User: The target is a regulator of ribonuclease activity homolog from Cloacibacillus evryensis: MTHPKISPELIARAAALSTPELCDGMEPFRAMHYEIKPLVGDRVVGQAFTADLPMGSSKLAARMIDEAGAGDILVLAGRGDCRGSLWGDYKSLCASLKKIGGVVIDGALRDIAGCREIGLPVFARAVVCGAVKKSDYGALGVTVSCGGVSVRPGDLIAGDANGVVVLPYEEEELAKILDRAEKKKAAQEEKERKLLSAEI

The starting binder is a nanobody: QVQLQESGGGSVQAGGSLRLSCVASGSSLSKYDVDWYRQAPGKQRELVAGIFRGGITHYGDFVKGRFTISRDNAKNTVYLQMDSLKPEDTAVYYCAADPPPRIAGEFYYWGHGTQVTVSS

In silico complex, binder last:
Amino acid sequence: MTHPKISPELIARAAALSTPELCDGMEPFRAMHYEIKPLVGDRVVGQAFTADLPMGSSKLAARMIDEAGAGDILVLAGRGDCRGSLWGDYKSLCASLKKIGGVVIDGALRDIAGCREIGLPVFARAVVCGAVKKSDYGALGVTVSCGGVSVRPGDLIAGDANGVVVLPYEEEELAKILDRAEKKKAAQEEKERKLLSAEI
Amino acid sequence: QVQLQESGGGSVQAGGSLRLSCVASGSSLSKYDVDWYRQAPGKQRELVAGIFRGGITHYGDFVKGRFTISRDNAKNTVYLQMDSLKPEDTAVYYCAADPPPRIAGEFYYWGHGTQVTVSS
Repeated sequence: MTHPKISPELIARAAALSTPELCDGMEPFRAMHYEIKPLVGDRVVGQAFTADLPMGSSKLAARMIDEAGAGDILVLAGRGDCRGSLWGDYKSLCASLKKIGGVVIDGALRDIAGCREIGLPVFARAVVCGAVKKSDYGALGVTVSCGGVSVRPGDLIAGDANGVVVLPYEEEELAKILDRAEKKKAAQEEKERKLLSAEI
Repeated sequence: QVQLQESGGGSVQAGGSLRLSCVASGSSLSKYDVDWYRQAPGKQRELVAGIFRGGITHYGDFVKGRFTISRDNAKNTVYLQMDSLKPEDTAVYYCAADPPPRIAGEFYYWGHGTQVTVSS
């Protein structure tokens, strides 16, 4: 499955901003549910490769790892079901060897110690003990709802300790968001500089 | 951001050993997956070894237990211990730091390389 490619320059500009800074550039902002947090690592920035996994599927997750490009962020839409995990340390190892940029899960993770030893960033709602074992229901490379936010294949995913935001892959719109966010960041830095210089 | 400098290359006879170092400045290497690549004249660059930021290691098939990658985050350094060297190991060896977030391509920051020459 292919998606539109965002220029490396625009991705680098987004990567230089925190998720609150990116949100300040958006109207309205698109932030995932607050429970989706970094459980392994603390940073992702890359274009989404999406999976709709309402019942989980180890077969579709394996295909997703095979089909994703280097630097992609895997977006697993498990519809918030945390009764069993959608991801574990074996998948983290496979994804890391393929240079995948990280994983965002609307659902649960297991094997947290192994996942941390690998270090591939994983954002999810929870850590659980057991895996979901379901049939092959679901789809790859489709628009999904992840953390209550619509994510299209190729949308730019940015995550840090605050959570995950979703940016449009259309470069003109993305550039406007980044221009606004950078302007607000520069203004804030100037205010902080004045405060620290004791000019009050 | 991060700048990488390799050292420890040189000439050795077959069966010998070398230890390559990759020292980082400008950022903590603990945030990066670090790989060693090599490139011989007229050949494509190939993975030699990698170490994930969490410490797990992996190796190219041709290594066959002869090389060991390690990291020392306190010294901001990654090492490649190369034992039982063969003439076919002759190449320029590069370290590469793969930052989160990865932005287009496989690696964002490359060192300048160090020459390893193994004579019969």

Where do they meet?

Model: The site includes the target's helical residues around Ile11, Leu97 and Ile118, a strand at Arg43 to Val45, and loops around Ala70, Lys99 and Pro121. Numbering runs sequentially along each chain, not by an antibody scheme. Every structure and outcome here is computed, and none is measured.

User: What does the binder mutation Arg102Phe do?

Model: Arg102, in CDR3, lies against the target's Lys99, despite their like charges, and hydrogen-bonds to the backbone of Lys99 and Ile100. The mutation is predicted to be very damaging. No reliable pose emerges, plausibly because phenylalanine cannot supply those bonds.

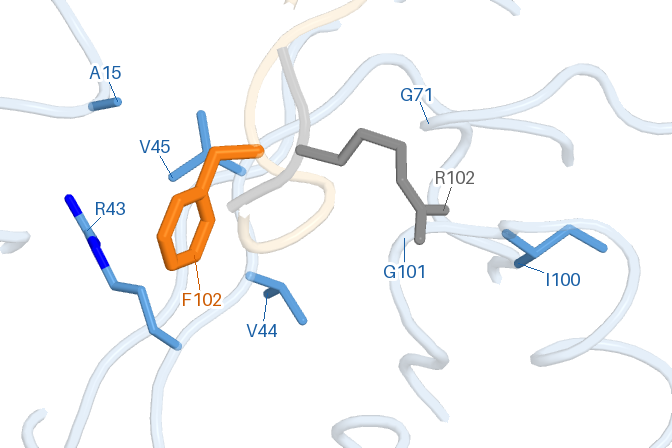
Arg102Phe, with the old side chain gray, the new one orange, and target residues including Ile100 and Gly101 blue. Throughout, dashed lines are the polar contacts of just the one model drawn; the description keeps to bonds found in a majority of the models.

User: And Gly54Ile, in CDR2?

Model: Gly54 grazes the target's Arg116, Glu117 and Ile118. Predicted binding is greatly reduced. The variant has no dependable placement, and a branched side chain may not fit so near the helix.

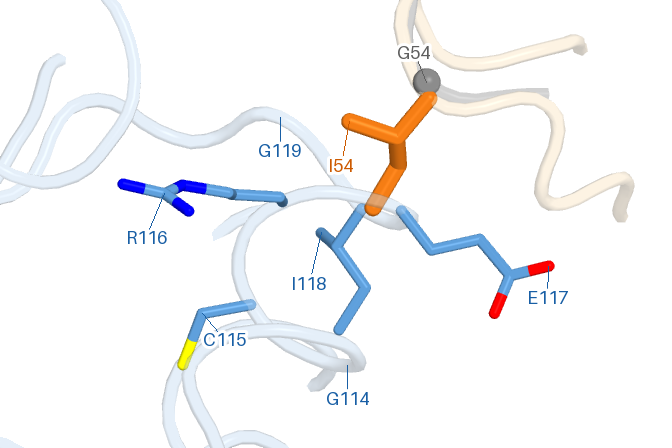
Gly54Ile, laid onto the earlier design's pose, beside target residues Gly114 to Gly119.

User: What about Ile103Val?

Model: Ile103 in CDR3 nestles against the target's Ile11, Ala12 and Ala15. The result is a large predicted loss, with the pose uncertain. Valine is one carbon smaller and may underfill this hydrophobic patch.

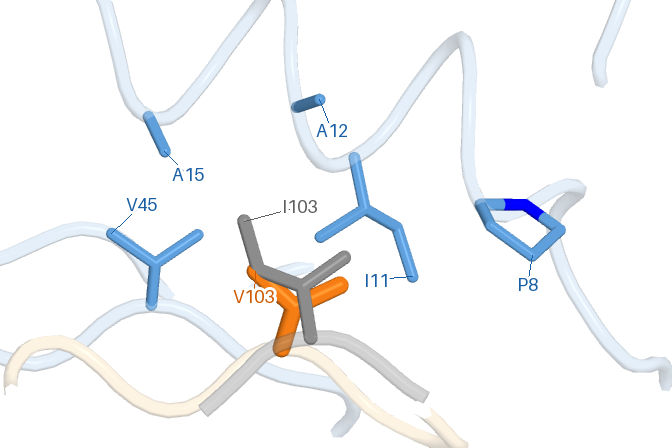
Ile103Val with target residues Ile11, Ala12 and Ala15.

User: How does His58Phe fare?

Model: His58 in CDR2 rests on the target's Leu97. The mutation is expected to reduce affinity sharply. Phenylalanine usually suits a leucine neighbour, and without a trustworthy pose the contacts offer no explanation.

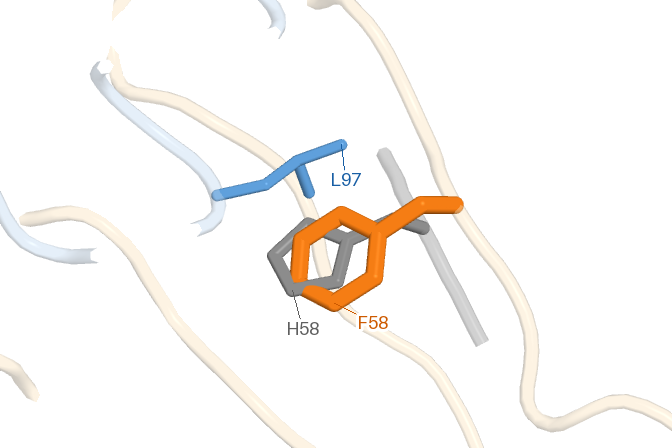
His58Phe beside the target's Leu97.

User: What happens with Arg102Tyr?

Model: This replaces the arginine bonded to the target's backbone at Lys99 and Ile100. Predicted binding is much reduced, and no convincing complex forms. A hydroxyl on a rigid ring apparently cannot replace arginine's several flexible donors.

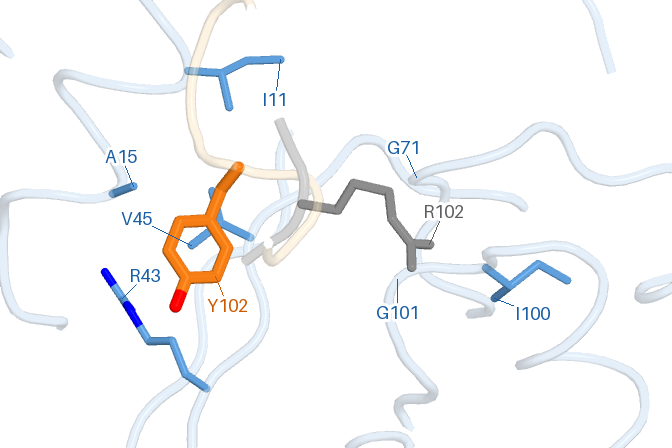
Arg102Tyr with target residues Gly71, Ile100 and Gly101.

User: And Gly54Arg?

Model: The glycine lightly brushes the target's Arg116 to Ile118. Arginine is predicted to be damaging, though less so than isoleucine. Its placement is unresolved, but both variants suggest little room for a large side chain.

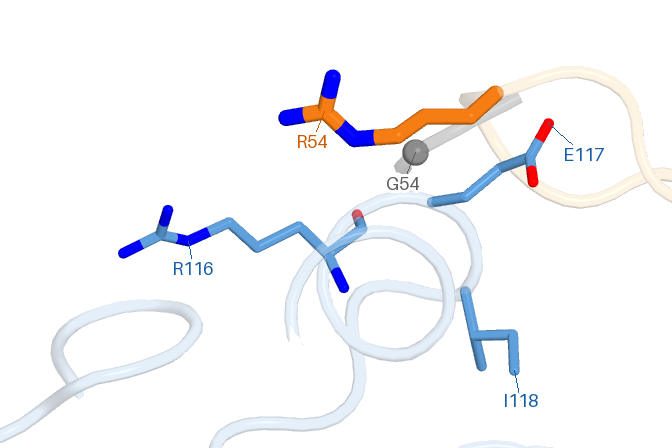
Gly54Arg with target residues Arg116, Glu117 and Ile118.

User: What does Phe52Gln do?

Model: Phe52 in CDR2 covers the target's Leu93, Ser96, Leu97 and Ile118. A large predicted loss follows, with no reliable pose. A polar amide is probably a poor substitute for a ring spanning two mostly hydrophobic helix faces.

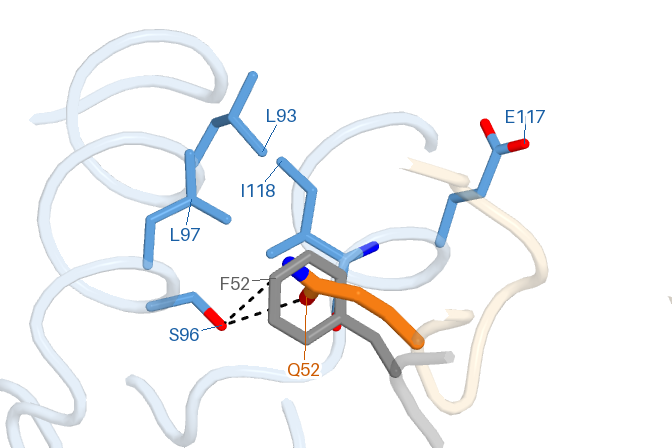
Phe52Gln among target residues Leu93, Ser96, Leu97 and Ile118.

User: How about Asp35Leu?

Model: Asp35 in CDR1 forms a salt bridge with the target's Lys99. Leucine is expected to reduce affinity greatly. The binding geometry becomes uncertain, likely because the lysine's charge meets hydrocarbon instead of a carboxylate.

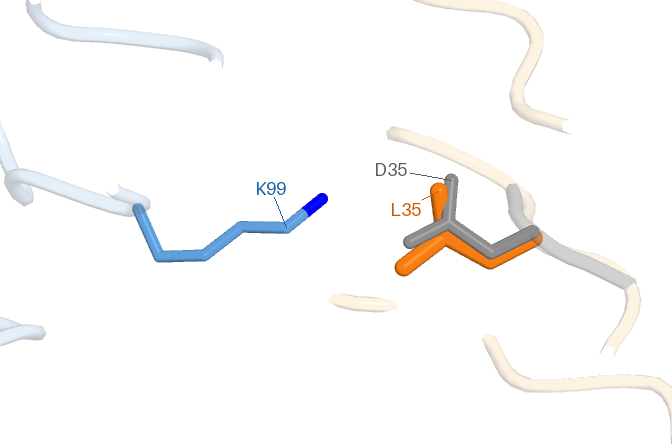
Asp35Leu, laid onto the earlier design's pose, beside the target's Lys99.

User: And Pro99Lys?

Model: The binder's Pro99, in CDR3, has no lasting contact with the target. The mutation is predicted to be advantageous, and this variant becomes the running best. The new lysine has no stable contact either. However, the binder's Pro100 now meets the target's Pro121, and Arg102 hydrogen-bonds to the target's Ser96, while Arg53 and Ala104 lose their packing against the target's Gly119 and Pro8. Removing proline may let the loop settle differently.

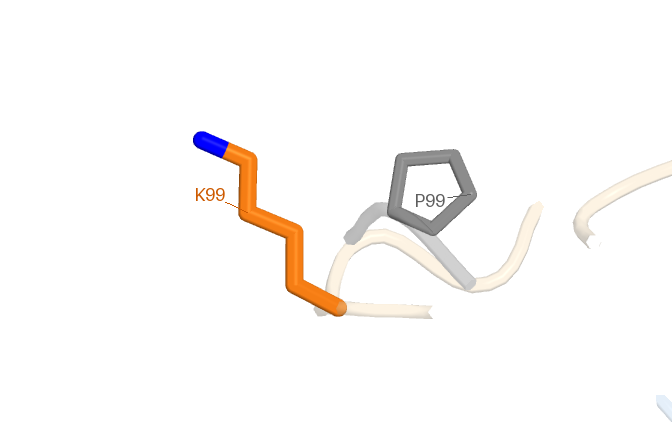
Pro99Lys, with no target residue near enough to draw.

User: What does Arg102Phe do on this background?

Model: Arg102 now bonds to the target's Ser96 and Ile100 backbone while lying along Lys99. Predicted binding is far below that of the running best. Phenylalanine fits against the target's Gly71, Lys99, Ile100 and Gly101, and neighbouring CDR3 contacts shuffle, but packing seemingly cannot repay the lost hydrogen bonds.

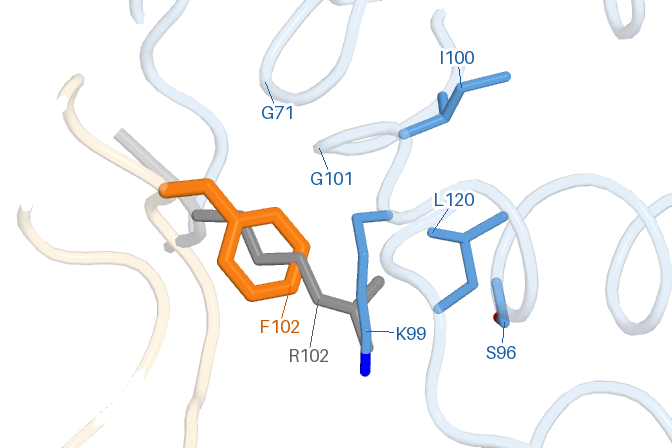
Arg102Phe with target residues Gly71, Ser96, Lys99, Ile100 and Gly101.

User: And Arg102Ser?

Model: The same arginine contacts, with the target's Ser96, Lys99 and Ile100, are involved. Serine is predicted to be highly damaging and leaves no credible pose. Although polar, it is probably too short to reach those partners.

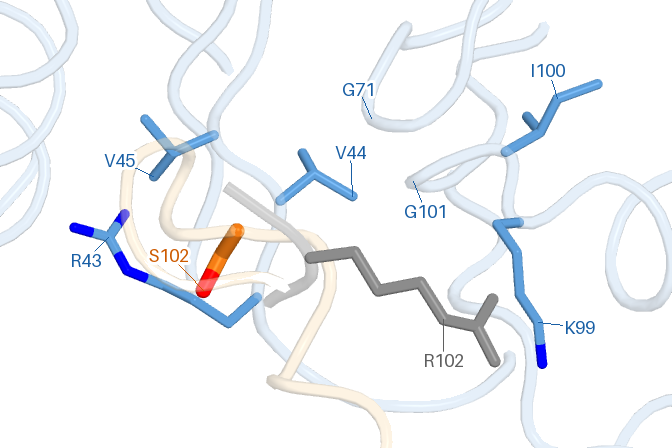
Arg102Ser near target residues Lys99, Ile100 and Gly101.

User: What about Tyr108Asp?

Model: Tyr108 in CDR3 hydrogen-bonds to the target's Lys99. The predicted loss is large, and the complex is poorly defined. Aspartate offers a complementary charge but may lack tyrosine's reach and surface.

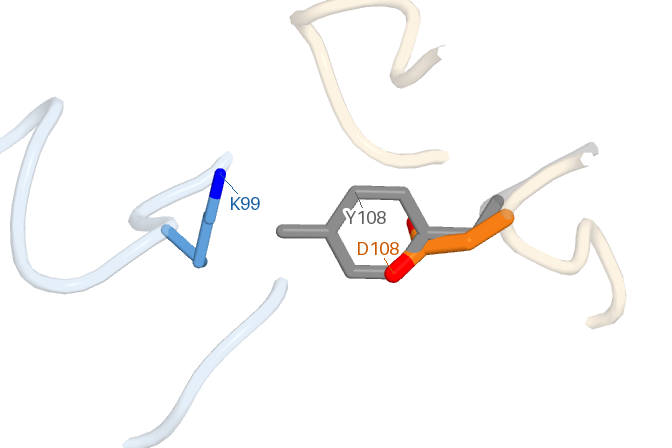
Tyr108Asp beside the target's Lys99.

User: How does Phe107Tyr compare?

Model: Phe107 in CDR3 leans on the target's Ala70 and Lys99. Predicted binding is reduced. Tyrosine keeps only the Ala70 contact, and the binder's Arg102 loses its bond to the target's Ser96, despite added packing elsewhere. The hydroxyl may nudge the ring out of position.

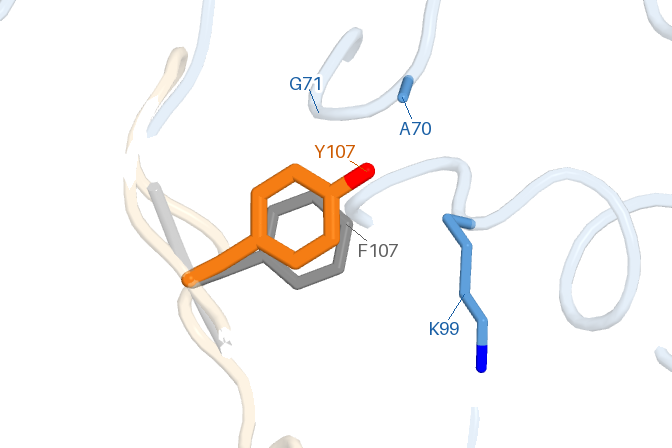
Phe107Tyr with target residues Ala70, Gly71 and Lys99.

User: And Asp35Thr?

Model: Asp35 pairs with the charge of the target's Lys99. Threonine is expected to reduce affinity. It hardly reaches the lysine, and hydrogen bonds from the binder's Gly54, Arg102 and Tyr108 to the target's Glu117, Ser96 and Lys99, respectively, disappear. Together with the leucine variant, this suggests that the negative charge matters.

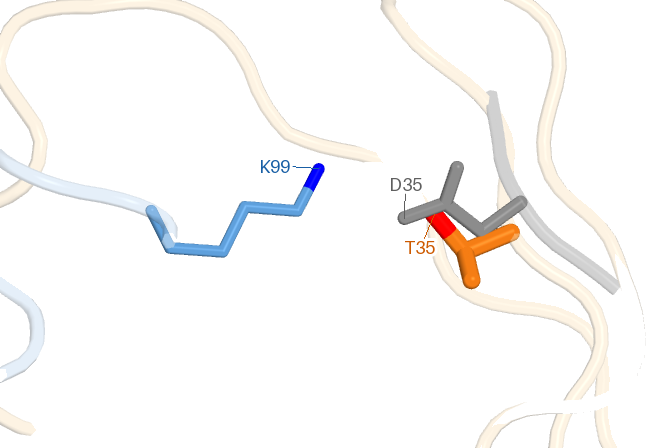
Asp35Thr beside the target's Lys99.

User: What does Asp98Gln do?

Model: Asp98 in CDR3 also forms a salt bridge with the target's Lys99. The mutation is predicted to be severely damaging. Glutamine only skims the lysine, and CDR3 packing rearranges. The lysine appears to favor having both acidic partners.

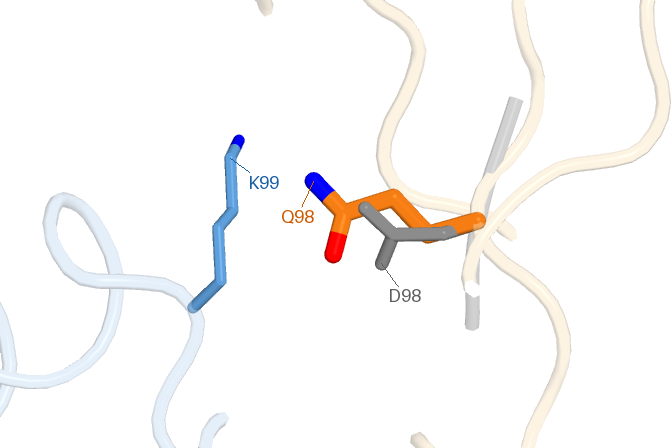
Asp98Gln beside the target's Lys99.

User: How about Arg102Gly?

Model: Arg102 engages the target's Ser96, Lys99 and Ile100. Glycine brings a large predicted loss and no dependable pose. Like the other replacements here, it presumably cannot provide arginine's long-reaching hydrogen bonds.

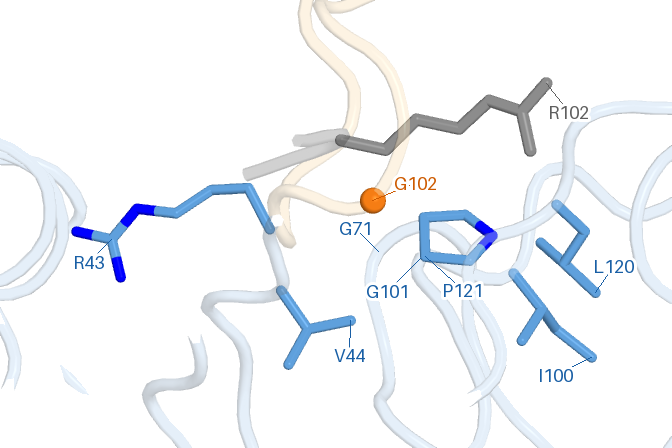
Arg102Gly, laid onto the earlier design's pose, near target residues Gly71, Ile100 and Gly101.

User: And Ala104Pro?

Model: Ala104 in CDR3 just brushes the target's Pro8 and Ile11. Predicted binding is improved, so the mutation joins Pro99Lys in the running best. Proline itself only grazes the target's Pro8 and Ala70. Elsewhere, the binder's Arg53, Pro101 and Arg102 gain packing against the target's Gly119, Val45 and Gly101, respectively, while contacts with the target's Pro121, Arg43 and Ala15 lapse. This exchange does not clearly explain the gain, though proline may stiffen a useful loop shape.

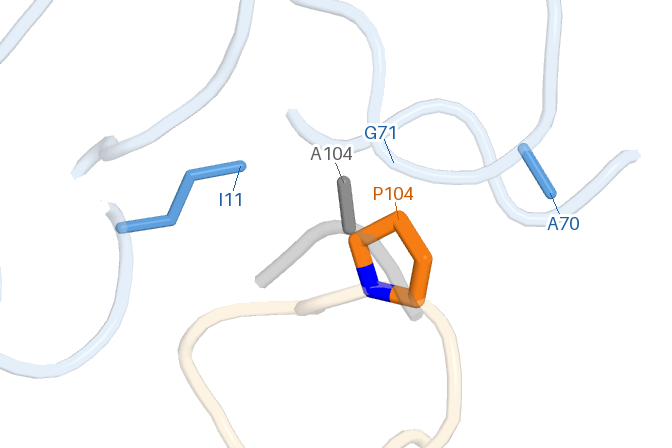
Ala104Pro with target residues Ile11, Ala70 and Gly71.

User: What about Pro100Leu?

Model: In the running best, Pro100 of CDR3 makes no persistent target contact. Leucine is expected to enhance affinity and is carried forward. It rests on the target's Pro121, while the binder's Pro101 and Phe107 pick up the target's Arg43 and Lys99. The longer hydrophobic side chain probably closes a gap at the interface.

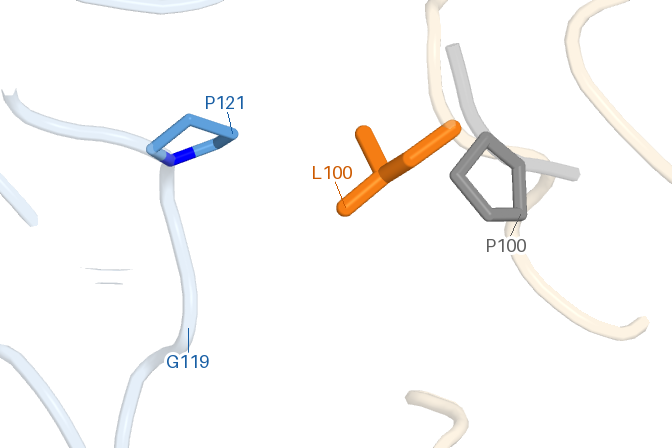
Pro100Leu with target residues Gly119 and Pro121.

User: Which design is best overall?

Model: The variant combining Pro99Lys, Pro100Leu and Ala104Pro has a confidently modelled interface and a large predicted gain over the start. Its sequence is: QVQLQESGGGSVQAGGSLRLSCVASGSSLSKYDVDWYRQAPGKQRELVAGIFRGGITHYGDFVKGRFTISRDNAKNTVYLQMDSLKPEDTAVYYCAADKLPRIPGEFYYWGHGTQVTVSS

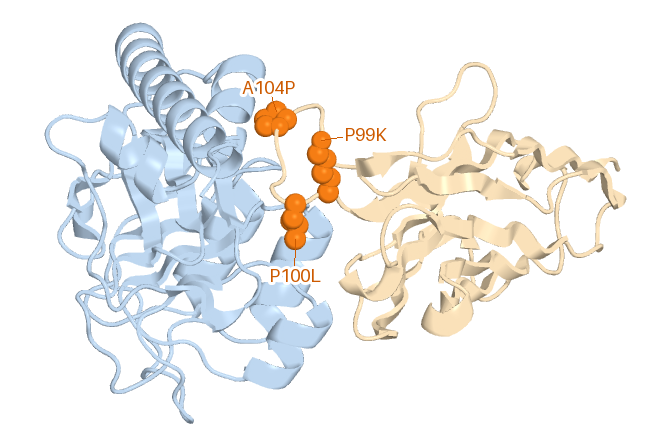
The whole final complex, with the target pale blue, the binder pale orange, and side chains that differ from the start as orange spheres.

User: What does this target want from a binder?

Model: The predictions favor surrounding the target's Lys99 with acidic side chains at binder positions 35 and 98, tyrosine at 108 and phenylalanine at 107. They favor arginine at binder position 102, bonding to the target's Ser96 and Ile100 backbone, even beside a like charge.

Hydrophobic packing comes from the binder's Phe52 on the target's Leu93, Leu97 and Ile118, from Ile103 on the target's Ile11 and Ala12, and from Leu100 on the target's Pro121. In CDR2, the predictions favor keeping His58 and Gly54, whose backbone bonds to that of the target's Glu117. In CDR3, lysine at 99 and proline at 104 seem to help through loop shape.

The changes to avoid in the binder are neutralizing either aspartate, adding bulk at 54, putting phenylalanine at 58, making 52 or 107 more polar, shortening 103 or 108, and trading Arg102 for an aromatic or small residue. The predictions favor preserving those established contacts while adjusting CDR3 positions that touch the target little.